Researcher: This site asks a binder to cover hydrophobic and aromatic side chains on a set of strands while accommodating the acids and bases scattered among them. The target is a UTRA domain-containing protein from Bradyrhizobium, possibly just one domain of it, and the binder is a nanobody.

Target sequence: PPADRDRLGVKKANKVVAITCRHSADKVPFAVEDRLIDLSSVPDAATADFSREPPGSWLLHHVPWTEAEHTISAIVADDRAAEALAIAVGAPCLVIDRYTWRSARTITAVRLLYPGDSHRLVARFKGG

Starting nanobody: QVQLVESGGGLVQAGGSLRLSCTASGYALGGFINAWYRQAPGKERELVAAISRLGSADYADSVKGRFTISRDNTKNTVSLQMDSLKPEDTAVYYCNANMMNIRERELEEFWGQGTQVTVSS

Co-folded model of the target and the binder:
């Protein structure tokens, strides 16, 4: 089924754009995205229309990058997460934090929050 | 309180070397991108060298091959080795650290007070 996106908030400051999005499939929320974009590295982000293109996709199309770091962790839902994801406060959540750079210049940082009882990460490896 | 303190500046003859050091207190440098900037009289502050959280270094074209940035997380120090110095390298050198803080929805950025480097001909 197709995924939908609700923009829950945008904050613009001297140095960053901060964006919060809620992602849904079949009207059921499955992720909350909290993202920062570094305006000194990506000045066009200040005027980008993220209602037409999601921030992650926009960055992939407009901004080269060289390095990224993913951190995978678990938390329990606070009031904000519970409301946004339509889950109980205290419910387990899977968190993916990603920081992205071009050389030694910060591009973007994002936290993705998923309900833990309905989402998983799968990795498959072949030797040799 | 977060503080960055530079040291190692001074007067040196052209062709000489200096090593700048920047020590942080109040946070661990390894969680940040670390950089050296410089500003000569009458000019804008410019990036000289930067080192990413993963240890990749980047340099301004004017200093490539002559300057080396490094980080020592056990001493919480970032350094700039400056070799084959030229009079045009004369400037105040500033240590910088920055990191995105998703929870506070801001870019954290810190600057040192600067150290003077003077290269005589």
């Amino acid at each position: 089924p197709p995924a939908d996106r609700d923009r829950l908030g945008v904050k613009k400051a001297n140095k960053v754009v901060a964006i919060t999005c809620r992602h849904s499939a079949d009207k059921v929320p499955f992720a909350v995205e909290d993202r920062l974009i570094d305006l000194s590295s990506v000045p066009d982000a200040a005027t980008a229309d993220f209602s037409r293109e999601p921030p992650g996709s926009w960055l992939l199309h407009h901004v080269p990058w060289t390095e990224a770091e993913h951190t995978i962790s678990a938390i329990v839902a606070d009031d904000r997460a519970a409301e946004a994801l339509a889950i109980a406060v205290g419910a387990p959540c899977l968190v993916i934090d990603r920081y992205t750079w071009r050389s030694a210049r910060t591009i973007t940082a994002v936290r993705l929050l998923y309900p833990g009882d309905s989402h998983r990460l799968v990795a498959r490896f072949k030797g040799g | 309180q977060v503080q960055l303190v530079e040291s190692g500046g001074g007067l040196v003859q052209a062709g000489g070397s200096l090593r700048l050091s920047c020590t942080a207190s109040g946070y661990a440098l390894g969680g940040f991108i670390n950089a050296w900037y410089r500003q000569a009289p009458g000019k804008e502050r410019e990036l000289v060298a930067a080192i990413s959280r993963l240890g990749s270094a980047d340099y301004a074209d004017s200093v490539k091959g002559r300057f080396t940035i490094s980080r020592d997380n056990t001493k919480n120090t970032v350094s700039l080795q400056m070799d084959s110095l030229k009079p045009e390298d004369t400037a105040v050198y500033y240590c910088n650290a920055n990191m995105m803080n998703i929870r506070e929805r801001e870019l954290e950025e810190f600057w040192g007070q600067g150290t003077q480097v003077t290269v005589s001909s």

Modeller: The structures are predictions, and every binding outcome is computed from them rather than measured. Numbering runs sequentially along each chain, with no antibody scheme. At the start, the binder's CDR2 lies against target E67, E69, W101 and A104, while CDR3 covers target L36, A109 and their neighbours.

Researcher: Would you expect L107R, in CDR3, to loosen the binder's hold?

Modeller: No, the predicted hold is about the same. Leucine packs against target K15, whereas arginine forms a salt bridge with target D38. Binder D58 also gains a hydrogen bond to target S103. The exchange seems to come out even, and the starting design remains the running best.

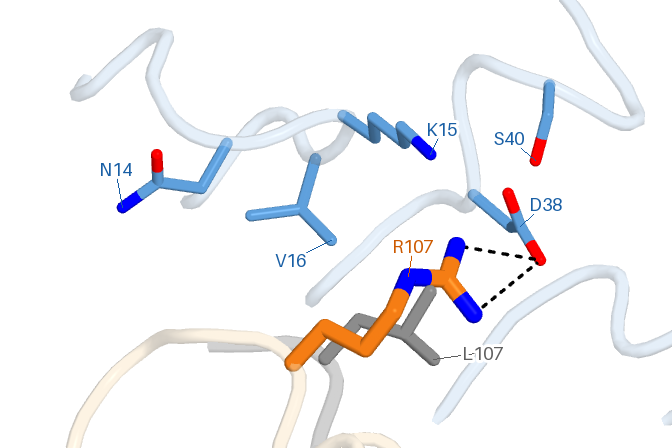
Binder L107R near target K15, V16 and D38, with the old side chain gray, the new one orange and target residues blue. Throughout, dashed lines are the polar contacts of just the one model drawn; the discussion ignores those that don't recur across predictions.

Researcher: If the R53H/I102T mutant were made, would it lose grip?

Modeller: No, its modelled grip stays about level. In CDR2, histidine only grazes target E69 and W101, giving up arginine's salt bridge and packing, though binder L54 now reaches W101. In CDR3, threonine keeps target A109 and V110 but trades D34 and R111 for L36. The pair is tolerated but not carried forward.

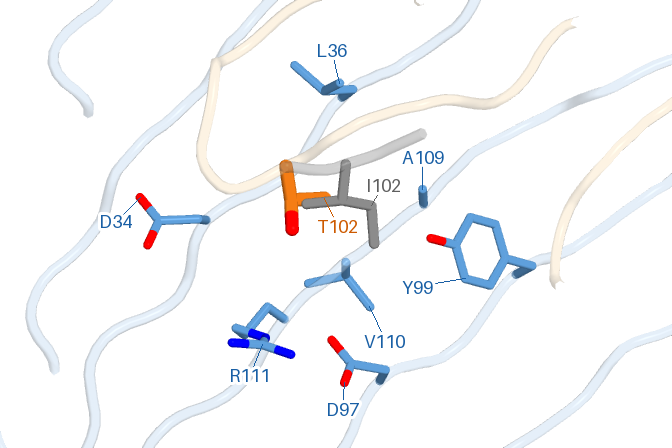
Binder I102T among target D34, L36, A109, V110 and R111.

Researcher: Claim: R53S/S56L/D58Y/I102E and the running best bind about equally. True or false?

Modeller: False, the mutant is predicted to bind far worse, and in a different pose. S53 loses the bridge to target E69, L56 cannot make serine's hydrogen bond to target E67, and E102 has no steady contact. CDR2 moves to where CDR3 sat, with L56 on target L36 and A109 through R111, and Y58 hydrogen bonding to target D38. The new contacts apparently do not repay the lost ones, though no single mutation can be blamed.

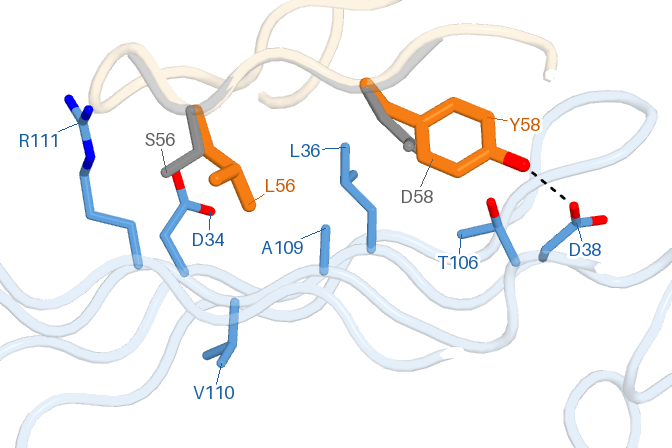
Binder S56L and D58Y near target L36, D38 and A109, with the old binder laid onto the new pose.

Researcher: Would swapping the running best for I102E alone improve our hit?

Modeller: No, it is a lateral change in the prediction. Glutamate touches target L36 and A109, giving up D34, V110 and R111. The pose shifts, so binder S52 and L54 leave target E67 while binder L47 and A50 reach target A104. This mutation alone therefore does not account for the previous collapse. The running best stays.

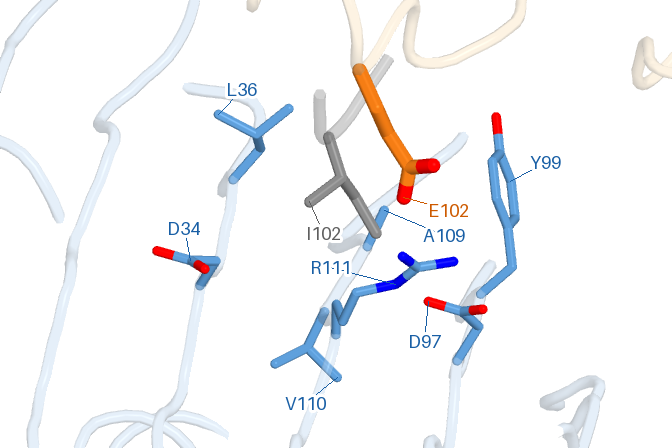
Binder I102E beside target L36, A109, V110 and R111.

Researcher: Would you expect N101Y, in CDR3, to loosen the hold?

Modeller: Yes, the predicted hold loosens, so it is dropped. Asparagine and tyrosine both merely brush target L36, and elsewhere there is only some rearrangement around target S103 and A104. The contacts do not explain the loss.

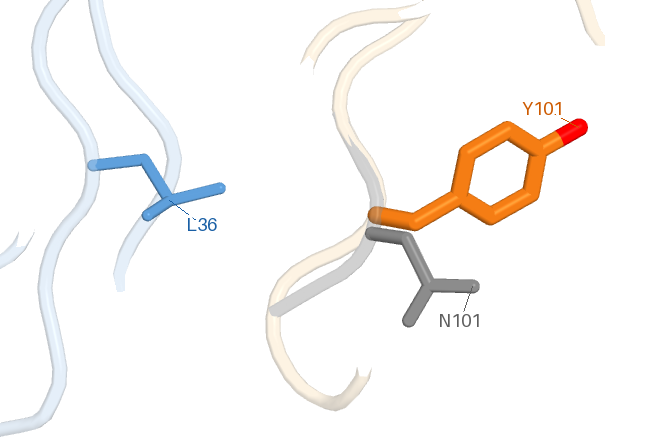
Binder N101Y next to target L36.

Researcher: If S52N/N98R were made, would it lose grip?

Modeller: No, its computed grip tightens, and it becomes the running best. In CDR2, asparagine keeps serine's hydrogen bond to target E67 and its contact with A104, adding packing on W101 and a hydrogen bond to the S103 backbone. In CDR3, N98 hardly reaches target T106, but arginine forms a salt bridge with target D38 and a hydrogen bond to S40. Both longer side chains find new polar partners, so either or both could supply the gain.

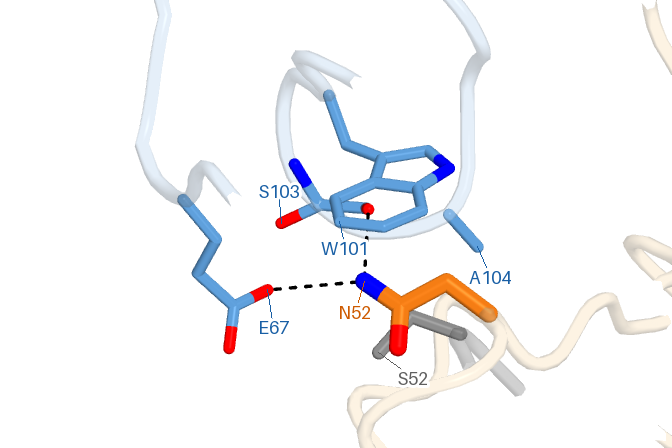
Binder S52N with target E67, W101, S103 and A104.

Researcher: Claim: adding A50L, in CDR2, leaves binding about equal. True or false?

Modeller: False, this mutant is predicted to bind better and is the new running best. Alanine scarcely touches target A104, while leucine reaches far enough to pack against target R105. An arginine has a hydrocarbon stem beneath its charge, and covering that stem may be what helps. Binder I33 loses contact with target W101, and the binder's own R105 gains one with target K11.

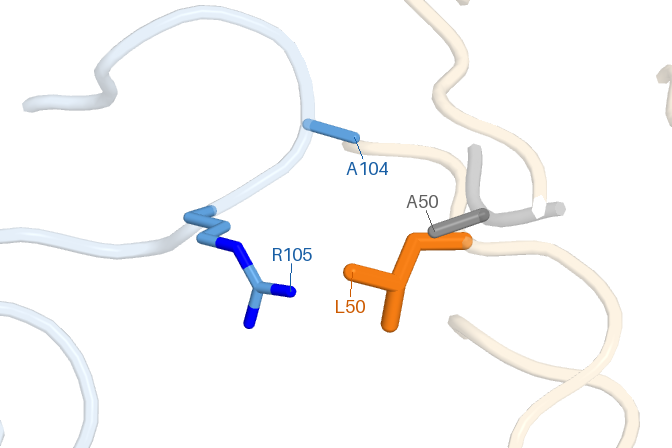
Binder A50L beside target A104 and R105.

Researcher: Would swapping the running best for G30S/I33T/D58E/M100L improve our hit?

Modeller: Yes, it is a predicted improvement, and all four mutations are carried forward. In CDR1, position 30 has no steady contact either way, and T33 only skims the target. D58 hydrogen bonds to target S103 and the A104 backbone, whereas the longer E58 packs on target R105 and forms a salt bridge with it. L100 keeps much of methionine's patch, including target L36, D38, T106 and A109, plus a backbone hydrogen bond to Y99. Binder N52 and S56 leave target E67, with N52 now bonding to the target's A104 backbone. The new salt bridge is a plausible contributor, but it is not isolated.

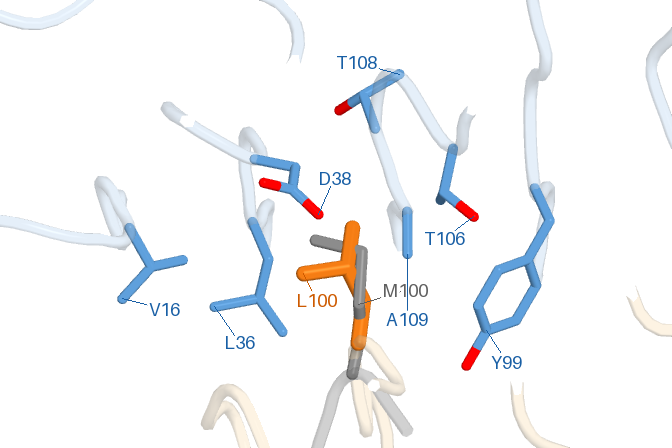
Binder M100L against target L36, D38, Y99, T106 and A109.

Researcher: Would you expect L100R to loosen the hold?

Modeller: Yes, the predicted hold is far looser, and no reliable pose emerges. Leucine sits on target L36, D38, T106, T108 and A109. Although D38 is acidic, I infer that this spot suits a nonpolar side chain such as leucine or methionine, and that burying a long, charged one is costly. Leucine stays.

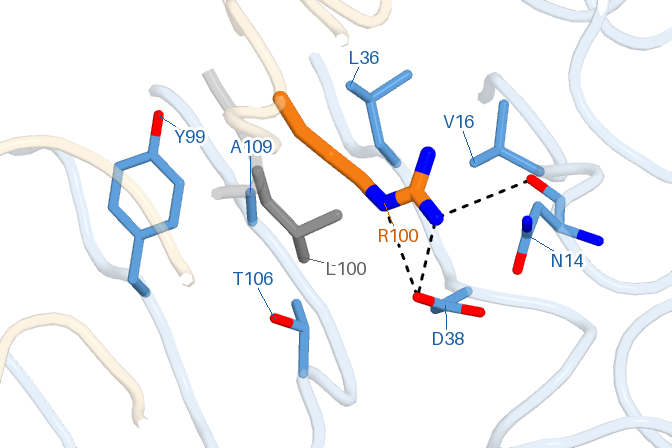
Binder L100R near target L36, D38, T106 and A109.

Researcher: If E58R/L107M were made, would it lose grip?

Modeller: Yes, its modelled grip loosens greatly, so it is set aside. R58 still packs on target R105, but the salt bridge gives way to two positive charges close together. M107 leaves target K15 and V16 for D38, and binder N52 loses its hydrogen bonds to the target's loop backbone. Repulsion is the likelier culprit, although the two mutations are not separated.

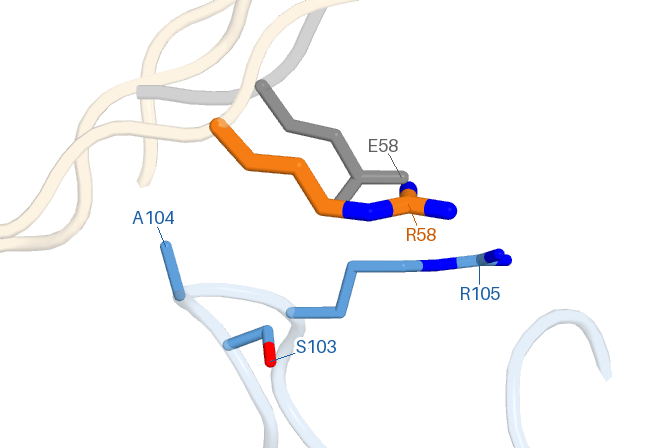
Binder E58R facing target S103, A104 and R105.

Researcher: Claim: R53E/L54M/R98E/L100I and the running best bind about equally. True or false?

Modeller: False, predicted binding is far worse, with no trustworthy pose from which to read new contacts. R53 and R98 pair with target E69 and D38, so glutamates would set acid against acid in both CDRs. That seems a sufficient reason, but the changes at L54 and L100 could also disturb packing. None is kept.

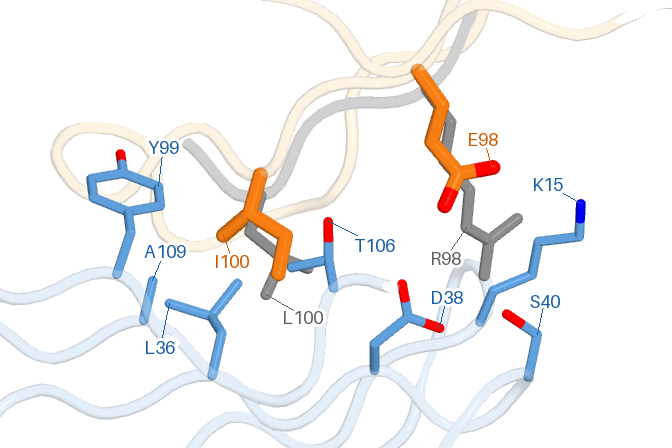
Binder L100I and R98E near target L36, D38, S40 and T106.

Researcher: Would swapping the running best for R53I/L54F/L100F/R105K improve our hit?

Modeller: No, it is a predicted setback, and the running best stays. I53 packs on target E69 and W101 but cannot form the salt bridge. F54 spreads onto target A68 and E69, while F100 covers leucine's patch but loses the backbone hydrogen bond to target Y99. Binder K105 moves from target D34 and R80 to K11 and A18. The added aromatic surface may not make up for the lost polar bonds.

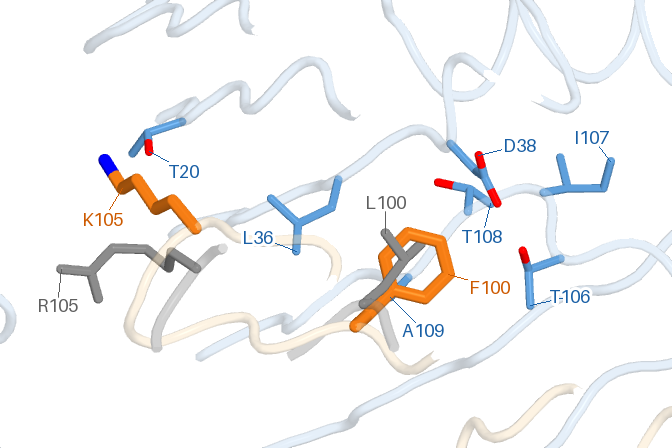
Binder L100F and R105K with target T20, L36, D38, T106 and A109.

Researcher: Would you expect E58M/I102L/R105Q/E109V to loosen the hold?

Modeller: Yes, by a large margin in the prediction, so it is dropped. M58 keeps packing on target R105 without the salt bridge, and V109 loses glutamate's bridge to target K15. L102 stays on the hydrophobic patch but lacks isoleucine's backbone hydrogen bond to target Y99. Binder Q105 moves to target L36, ending a like-charge contact with R80. Losing both salt bridges plausibly outweighs that relief.

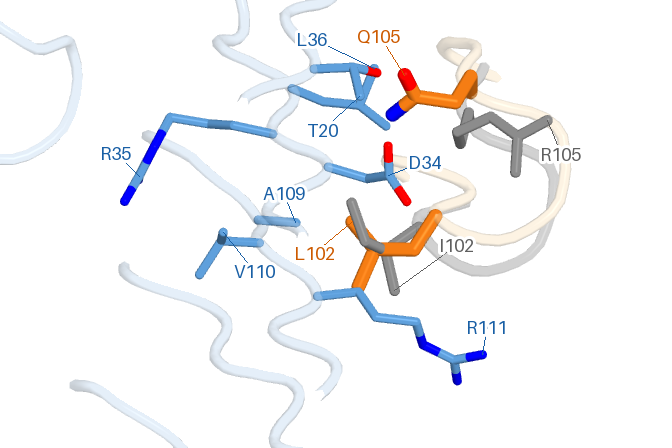
Binder I102L and R105Q around target D34, L36, A109 and V110.

Researcher: If L50F/L54P/N101S/L107Y were made, would it lose grip?

Modeller: Yes, its computed grip is much weaker, and it is not kept. F50, P54 and Y107 touch the same target residues as the leucines they replace, and S101 remains marginal. Binder I102 loses its backbone bond to target Y99, and binder E58 no longer packs on target R105. Altered loop shapes could be responsible, but the contacts do not clearly explain so large a loss.

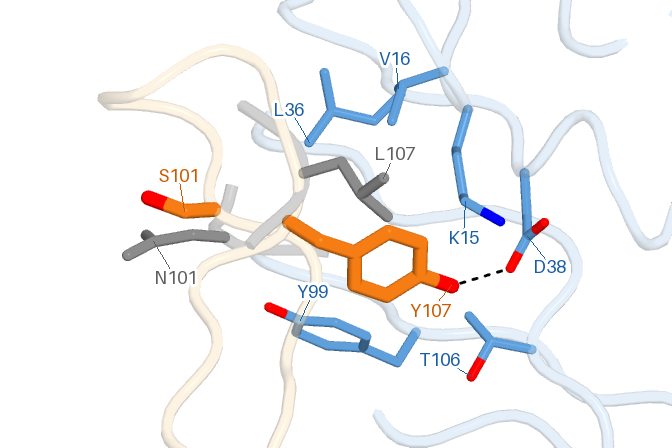
Binder L107Y and N101S near target K15, V16, L36 and Y99.

Researcher: Claim: R53P/A57L/N101D/R105Q and the running best bind about equally. True or false?

Modeller: False, the mutant is predicted to bind worse. P53 keeps target W101 but loses the bridge to E69. L57 and D101 are as peripheral as their predecessors, and binder Q105 keeps target D34 while leaving R80. Binder I102 again loses its backbone bond to target Y99. Either lost bond could matter.

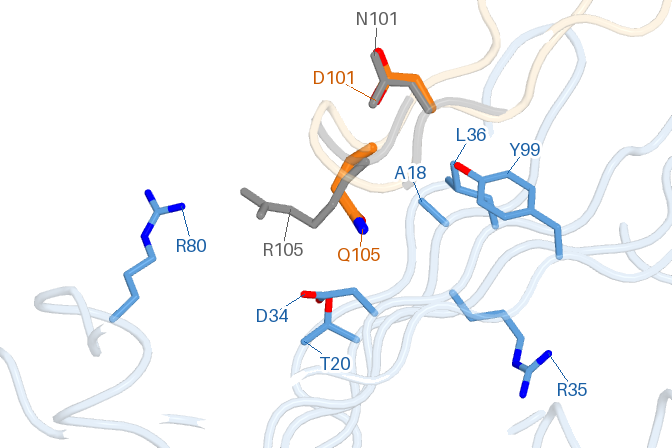
Binder R105Q and N101D near target D34, L36, R80 and Y99.

Researcher: Which design is best overall?

Modeller: The one carrying G30S/I33T/A50L/S52N/D58E/N98R/M100L. Its modelled interface is confident, and it is predicted to bind far better than the start.

Final nanobody: QVQLVESGGGLVQAGGSLRLSCTASGYALSGFTNAWYRQAPGKERELVALINRLGSAEYADSVKGRFTISRDNTKNTVSLQMDSLKPEDTAVYYCNARMLNIRERELEEFWGQGTQVTVSS

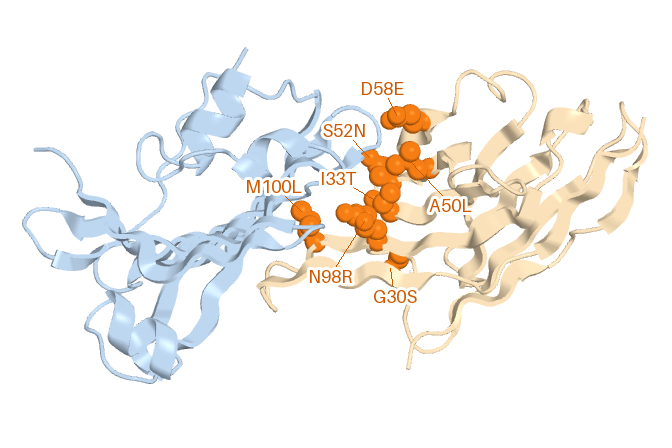
The whole final complex, with the target pale blue, the binder pale orange and side chains that differ from the start as orange spheres.

Researcher: What does this target want from a binder?

Modeller: The predictions favor nonpolar packing flanked by matched charges. In CDR3, that means a leucine-like side chain at 100 over target L36 and A109, with the backbones of binder L100 and I102 bonded to target Y99. The side chain at 102 is more forgiving, at least in the starting design. In CDR2, they favor leucine at 50 against target R105, the only gain traced to a single mutation, and asparagine at 52 bonding to the loop backbone.

Around these, the best design pairs binder R98 with target D38, R53 with E69, E58 with R105, and E109 with K15. Support for each pair comes from combined mutations, and the R53 bridge is dispensable in one early mutant. The predictions argue against arginine at 100, tyrosine at 101, reversing the paired charges, and trading polar bonds for extra hydrophobic bulk.